Designing a minibinder for a winged helix-turn-helix protein

The target is a winged helix-turn-helix domain-containing protein from Pseudomonadota, possibly represented here by a single domain.

Target sequence: MRKVTIKAESLRAAGERFKRTWKTGQAEGEFITFENGDLMLQTLTRKRWELINTLMNRGAMGVRELARSVNRDPKNVHTDIAALKEIGLVTDIEGRVTVPYDEIDYIVARPKRTAVNA

Starting binder, 79 residues: SKSKKELKKELLDLIKELIEKLKGDKKKSKRLKIAYDFLKNKNFKISKKKIESVIDEVKKYVKEIDSEKVFEAIEKLFQ

A model of the two together, with the target as the first chain:
């Protein structure tokens, strides 16, 4: 089972996570992160989520078949798939596109909230 | 000159080269692989000048096969 966490993460927070993973020698998970929530929303639109869901439910397929599945213009689906490949959420295998994750955690959280000690 | 995307690819290729040089050291190569995957999957903004400076340092330390110095150089991207 392979999971990715999608969230906003400041440059400083990313640096602290990078330092921790180096010191421990253990990855804290797989992440696709954006500088802020506005960029997350601009990138992961409703129509792009429809493509992700279709690929996760039906498996790898060609872009023309995907476009038919969602009743969209293949050129526009190609553009969306290119954007999803660039951020690492979609990969191309032998001319077919797929989501290489079994689970996606999409997280919106208040930054820098420290838990109160009991 | 090179785009940010080309510079990022160059940095990732340098880390991959060091991973190969250190394949006999499982601890160091594993840590470098984690760094490689971290950088590959980051969508953040860093100036071209900063990336170029870090690449120059990383080139030096890859030649010296010094994974700790490579890490320290890469960490400067996040300051």
């Amino acid at each position: 089972m392979r999971k990715v966490t999608i969230k906003a993460e400041s440059l400083r927070a990313a640096g602290e996570r990078f330092k921790r993973t180096w010191k421990t020698g253990q990855a804290e998970g797989e992440f696709i992160t954006f500088e802020n929530g506005d960029l997350m929303l601009q990138t992961l639109t409703r129509k792009r989520w429809e493509l992700i869901n279709t690929l996760m439910n039906r498996g790898a397929m060609g872009v023309r078949e995907l476009a038919r599945s969602v009743n969209r213009d293949p050129k526009n689906v190609h553009t969306d798939i290119a954007a999803l490949k660039e951020i690492g959420l979609v990969t191309d295998i032998e001319g077919r596109v797929t989501v290489p994750y079994d689970e996606i955690d999409y997280i919106v959280a208040r930054p820098k909230r420290t838990a109160v000690n009991a | 000159s090179k785009s940010k995307k080309e510079l990022k690819k160059e940095l990732l290729d340098l880390i991959k080269e060091l991973i190969e040089k250190l394949k006999g050291d499982k601890k160091k190569s594993k840590r470098l692989k984690i760094a490689y995957d971290f950088l590959k999957n980051k969508n953040f903004k860093i100036s071209k000048k900063k990336i170029e400076s870090v690449i120059d340092e990383v080139k030096k330390y890859v030649k010296e096969i010094d994974s700790e110095k490579v890490f320290e150089a890469i960490e400067k991207l996040f300051q």

The target site includes a helical face bearing Leu11, Ala14, Gly15, Phe18, Lys19 and Trp22, and a strand around Thr33. The starting binder sets its second and fourth helices against that face and reaches the strand with a loop. All structures and binding effects here are computed, not measured in experiments.

Each variant carries one or more substitutions in the incumbent, the best binder so far, and is compared with it.

1. What happens on changing Phe71 to Thr and Leu77 to Glu? Result: Predicted binding is much weaker. In the incumbent's fourth helix, Phe71 rests against target Phe18, Lys19 and Trp22, while Leu77 only grazes target Leu11. The variant cannot be placed reliably, so its contacts are unknown. Polar side chains probably suit this hydrophobic surface poorly, but the two effects cannot be separated.

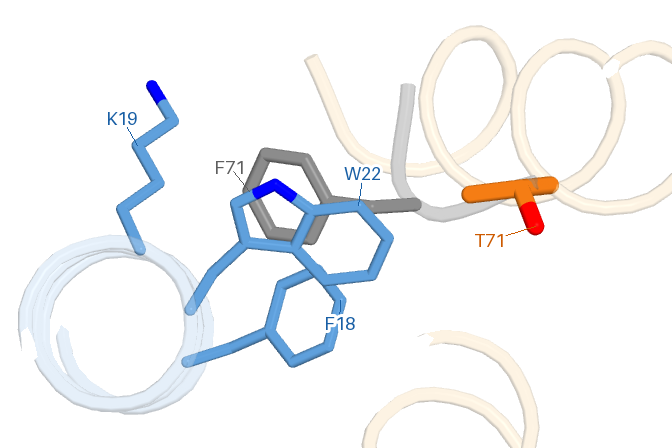
Phe71 to Thr, with the old side chain gray, the new one orange, and target Phe18, Lys19 and Trp22 blue. Each close-up shows one of several predicted models, with close polar atoms joined by dashes; the discussion ignores those that don't recur across predictions.

2. What follows from Lys42 to Leu with Phe71 to Ile? Result: Computed binding goes up sharply, and both substitutions are carried forward. In the loop, Leu42 gives up lysine's salt bridge to target Glu9 and hydrogen bond to target Thr33, retaining little contact. Ile71 still meets target Phe18 and Trp22, though no longer Lys19. Elsewhere, binder Leu39 gains contact with target Phe18, and binder Glu75 loses its salt bridge to target Lys19. A compact hydrophobic residue at 71 may let the helices settle better, but neither substitution can be credited alone.

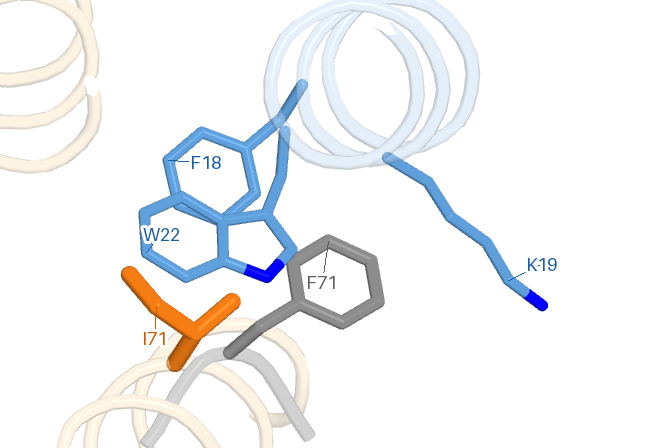
Phe71 to Ile, beside target Phe18, Lys19 and Trp22.

3. How does Leu39 to Phe fare? Result: The modelled interaction gets weaker. Leu39, in the binder's second helix, lies against target Phe18, whereas Phe39 makes no lasting target contact. The larger, more rigid ring probably fits poorly into the space that leucine fills.

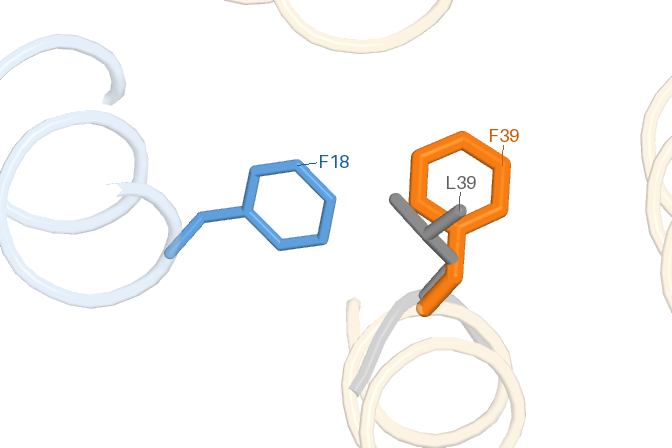
Leu39 to Phe, with target Phe18.

4. What does Asn43 to Gly do? Result: It is predicted to destabilize the complex. In the binder's loop, Asn43 forms backbone hydrogen bonds with target Thr33 and Glu35, makes another bond to the Thr33 backbone, and touches target Phe34 and Ile87. Glycine keeps only the backbone pairing with Thr33. Losing the side chain and adding flexibility likely loosens the loop's hold on the strand.

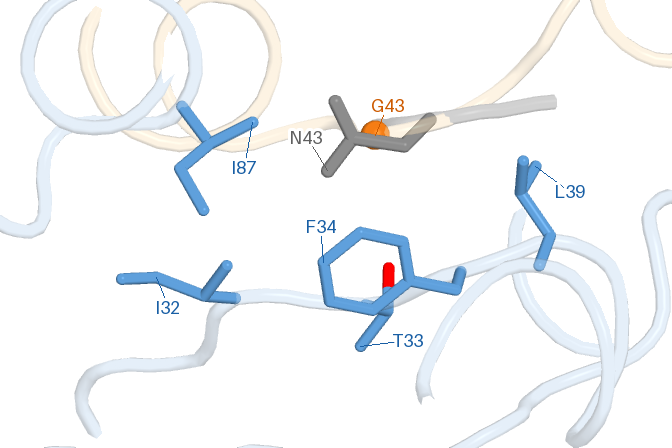
Asn43 to Gly, among target Ile32, Thr33, Phe34, Leu39 and Ile87.

5. What comes of Lys5 to Pro together with Phe78 to Ile? Result: Computed binding goes down steeply. Lys5, in the first helix, leans on target Glu86, which proline hardly reaches. Phe78, in the fourth helix, covers target Leu11, Ala14, Gly15 and Phe18; isoleucine keeps only Leu11 and Gly15. Reduced coverage and proline's tendency to disturb helices could both contribute.

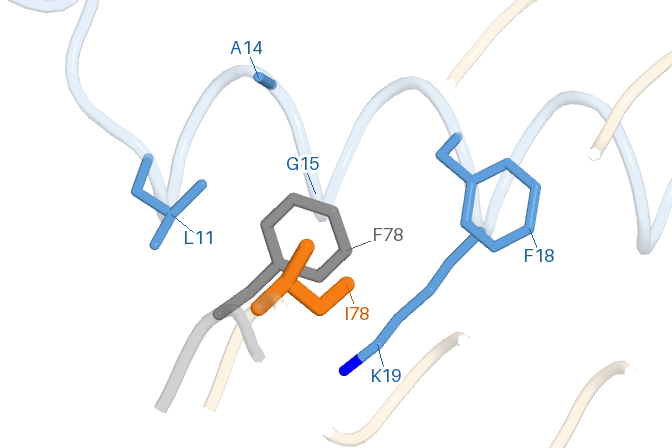
Phe78 to Ile, facing target Leu11, Ala14, Gly15, Phe18 and Lys19.

6. What is the effect of Leu39 to Val? Result: Predicted binding is weaker. Leucine's contact with target Phe18 disappears, and valine finds no stable replacement. Valine is also hydrophobic, but it is probably too short to span the gap, and its branching near the backbone is less favorable in a helix.

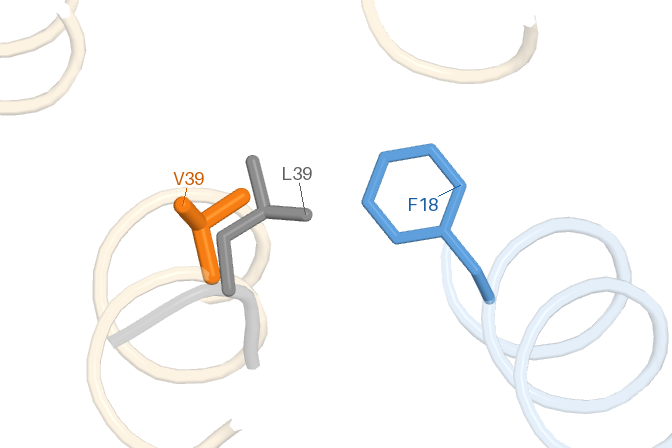
Leu39 to Val, with target Phe18.

7. How does the complex respond to Phe44 to Asp and Glu68 to Lys? Result: The modelled interaction gets weaker. The incumbent's loop residue Phe44 nestles among target Glu9, Ser10, Leu11, Ala14, Thr33, Phe34 and Glu35. Its Glu68, in the fourth helix, touches and hydrogen-bonds to target Trp22. Neither replacement maintains a target contact. Aspartate lacks the ring's broad surface and a lysine side chain cannot stand in as a hydrogen-bond acceptor, so either could explain the loss.

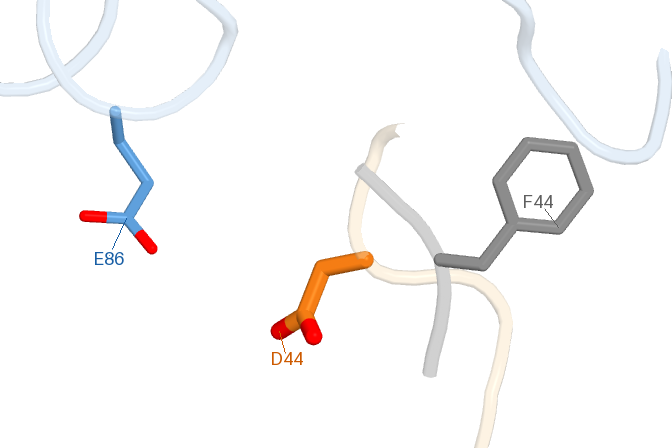
Phe44 to Asp, with the old binder laid onto the new pose and target Glu86 drawn.

8. What happens with Ile34 to Asp? Result: Computed binding is essentially unchanged, and the incumbent stays. Ile34, in the second helix, contacts target Ala27, while aspartate just brushes target Thr21, Gly25 and Ala27. Binder Lys30 gains a hydrogen bond to the backbone of target Gly25, and binder Ser67 meets target Trp22. These gains may offset the loss, or this peripheral position may simply matter little.

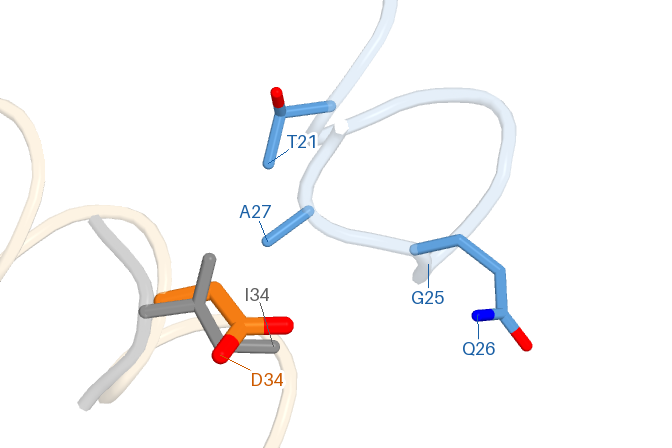
Ile34 to Asp, near target Thr21, Gly25, Gln26 and Ala27.

9. How does Phe78 to Gln fare? Result: It is predicted to destabilize the complex greatly. Glutamine retains contact with target Leu11 and Gly15 but loses Ala14 and Phe18, just as isoleucine does. Binder Leu32 also parts from target Trp22. This single substitution shows that position 78 matters in its own right. The target's small alanine and glycine probably leave a shallow, nonpolar hollow that a flat ring covers better than a polar amide.

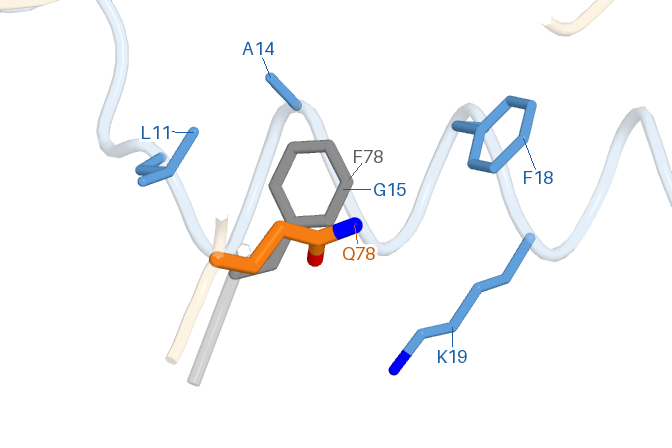
Phe78 to Gln, facing target Leu11, Ala14, Gly15, Phe18 and Lys19.

10. What does Arg31 to Trp do? Result: Computed binding goes down. From the second helix, both side chains lie against target Trp22 and Gly25, but only arginine hydrogen-bonds to the Trp22 backbone. Target Trp22 also loses its contact with binder Leu32 and its hydrogen bond to binder Glu68, while binder Leu39 leaves target Phe18. The bulky ring seems to cost a polar anchor and unsettle its neighbors.

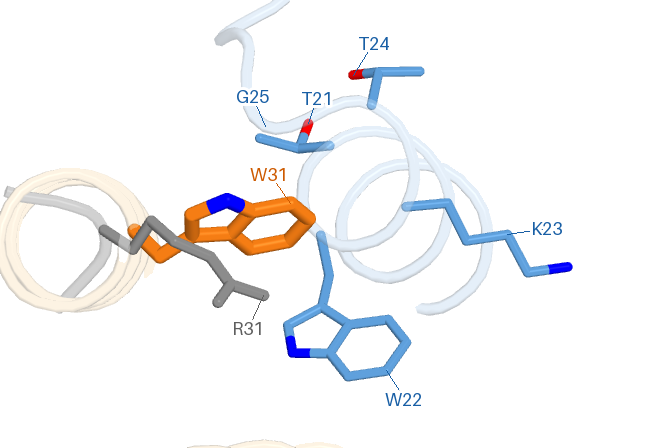
Arg31 to Trp, beside the target stretch from Thr21 to Gly25.

11. What follows from Phe38 to Arg with Leu42 to Thr? Result: The modelled interaction gets far weaker. In the incumbent, Phe38 of the second helix sits against target Arg17 and Phe18, and Leu42 skims target Ala14 and Thr33. The variant's placement is too uncertain to assign contacts. Replacing a ring with a positive charge beside target Arg17 is a plausible cause, though the threonine may contribute too.

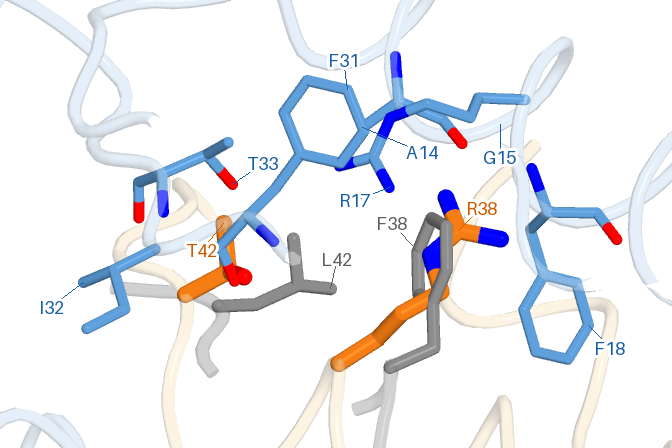
Phe38 to Arg and Leu42 to Thr, laid onto the earlier design's pose, near target residues including Ala14, Arg17, Phe18 and Thr33.

12. What is the effect of Lys45 to Ser? Result: Predicted binding is stronger, and this variant becomes the incumbent. Lys45, in the loop, rests against target Glu35 and hydrogen-bonds to it through the binder's backbone. Serine keeps just the hydrogen bond. No new contact explains the gain; perhaps a small polar side chain better suits the loop's bound shape.

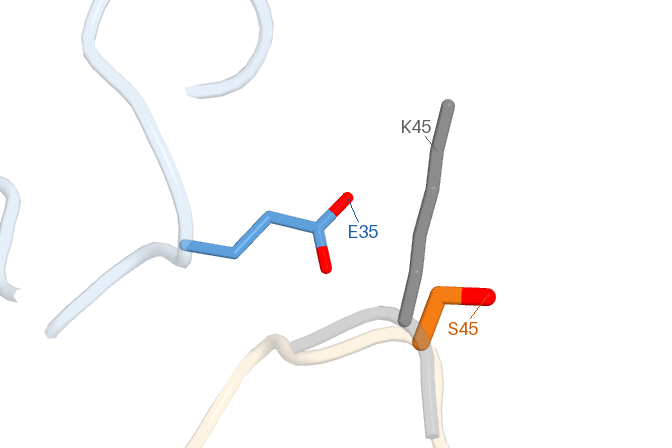
Lys45 to Ser, with target Glu35.

13. With Ser45 in place, how does Leu39 to Phe fare? Result: Computed binding goes down by a wide margin. Once more, leucine's contact with target Phe18 is lost and phenylalanine makes no consistent contact of its own. Together with the valine variant, this suggests that position 39 depends on shape as well as hydrophobicity.

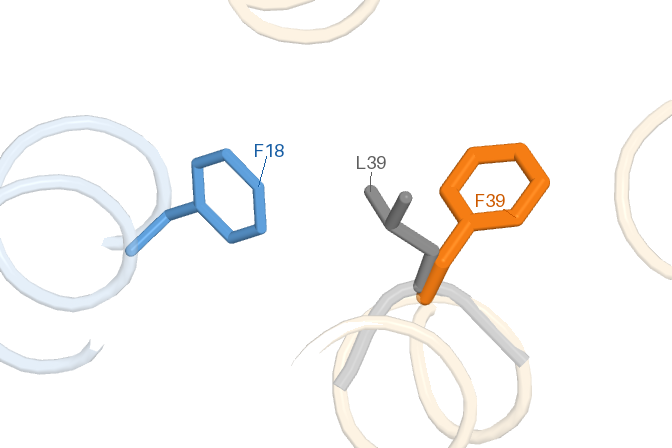
Leu39 to Phe in the Ser45 binder, with target Phe18.

14. What comes of pairing Leu39 to Phe with Phe44 to Met? Result: Predicted binding is far weaker. Phe39 again misses target Phe18. Met44 preserves the ring's contacts with target Glu9, Ser10, Leu11 and Glu35 and adds Ala14, but drops the strand residues Thr33 and Phe34. Because Phe39 alone already causes a large loss, methionine's own effect is unclear, beyond failing to rescue it.

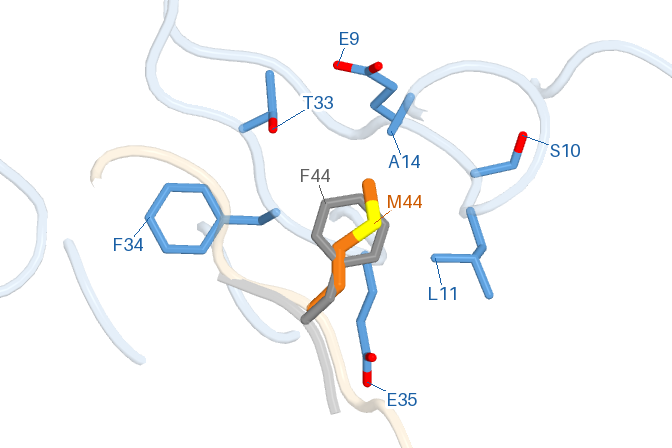
Phe44 to Met, among target Glu9, Ser10, Leu11, Ala14, Thr33, Phe34 and Glu35.

15. What happens with Phe78 to Trp? Result: The modelled interaction gets weaker. Tryptophan still covers target Leu11, Gly15 and Phe18, but trades Ala14 for Arg12. Contacts along the second helix also shift: binder Ile34 gains target Phe18, binder Leu39 loses it, and binder Phe38 moves from target Arg17 to Ala14. The larger ring may preserve much of the local fit while displacing the rest of the binder.

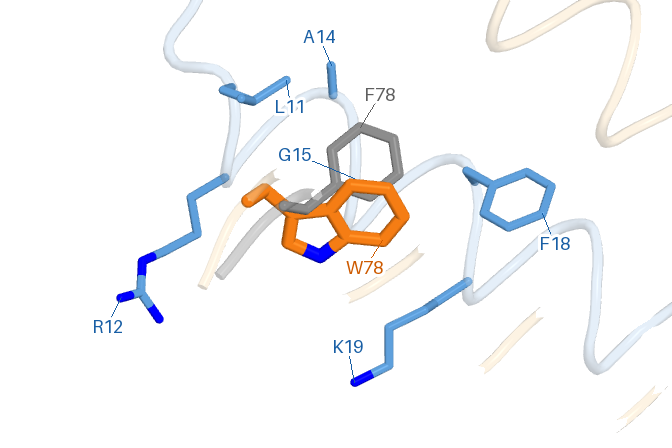
Phe78 to Trp, facing target Leu11, Arg12, Ala14, Gly15, Phe18 and Lys19.

16. What does Ile51 to Gln do? Result: It is predicted to stabilize the complex, and the substitution is kept. Position 51 lies in the third helix, where neither side chain has persistent contact with the target. Elsewhere, binder Ile46 loses its contact with target Leu11. The contacts do not account for the improvement, although an indirect effect on the binder's shape is possible.

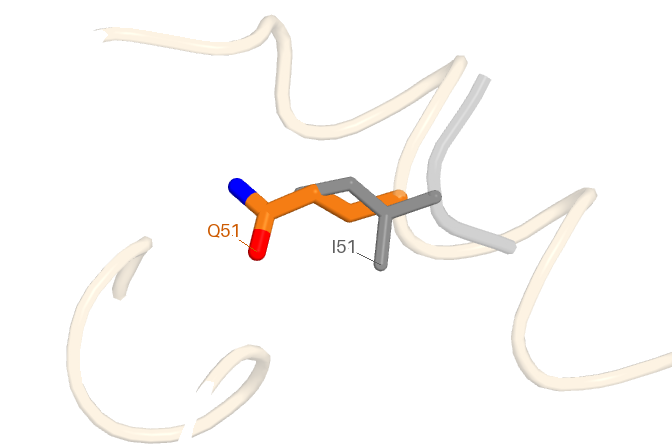
Ile51 to Gln, with no target residue close enough to be drawn.

The best design overall is variant 16, which combines Lys42 to Leu, Lys45 to Ser, Ile51 to Gln and Phe71 to Ile. Its predicted binding is much stronger than the starting binder's, and its interface is modelled with confidence.

Final sequence: SKSKKELKKELLDLIKELIEKLKGDKKKSKRLKIAYDFLKNLNFSISKKKQESVIDEVKKYVKEIDSEKVIEAIEKLFQ

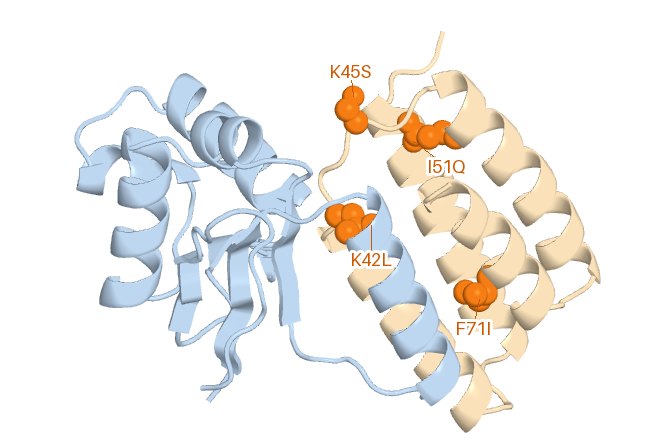
The final complex, with the target pale blue, the binder pale orange, and side chains that differ from the start as orange spheres.

On the target's helical face, the predictions favor closely fitted hydrophobic side chains around Phe18. The clearest preferences in the binder are Phe78, lying over target Ala14 and Gly15, and Leu39, where both the larger and the smaller replacement do worse. Binder Phe38 and Ile71 also belong to this patch, though their support comes from paired substitutions. At target Trp22, the predictions favor binder Arg31 as a hydrogen-bond donor and, less certainly, Glu68 as an acceptor.

Along the target's strand, they favor a binder loop with hydrogen-bonding Asn43, small polar Ser45 and probably aromatic Phe44. Binder position 34 tolerates aspartate, and position 51, away from the interface, does better with glutamine than isoleucine. The changes to avoid are larger rings at 31, 39 or 78, valine at 39, glycine at 43, and polar or charged replacements within the central hydrophobic patch.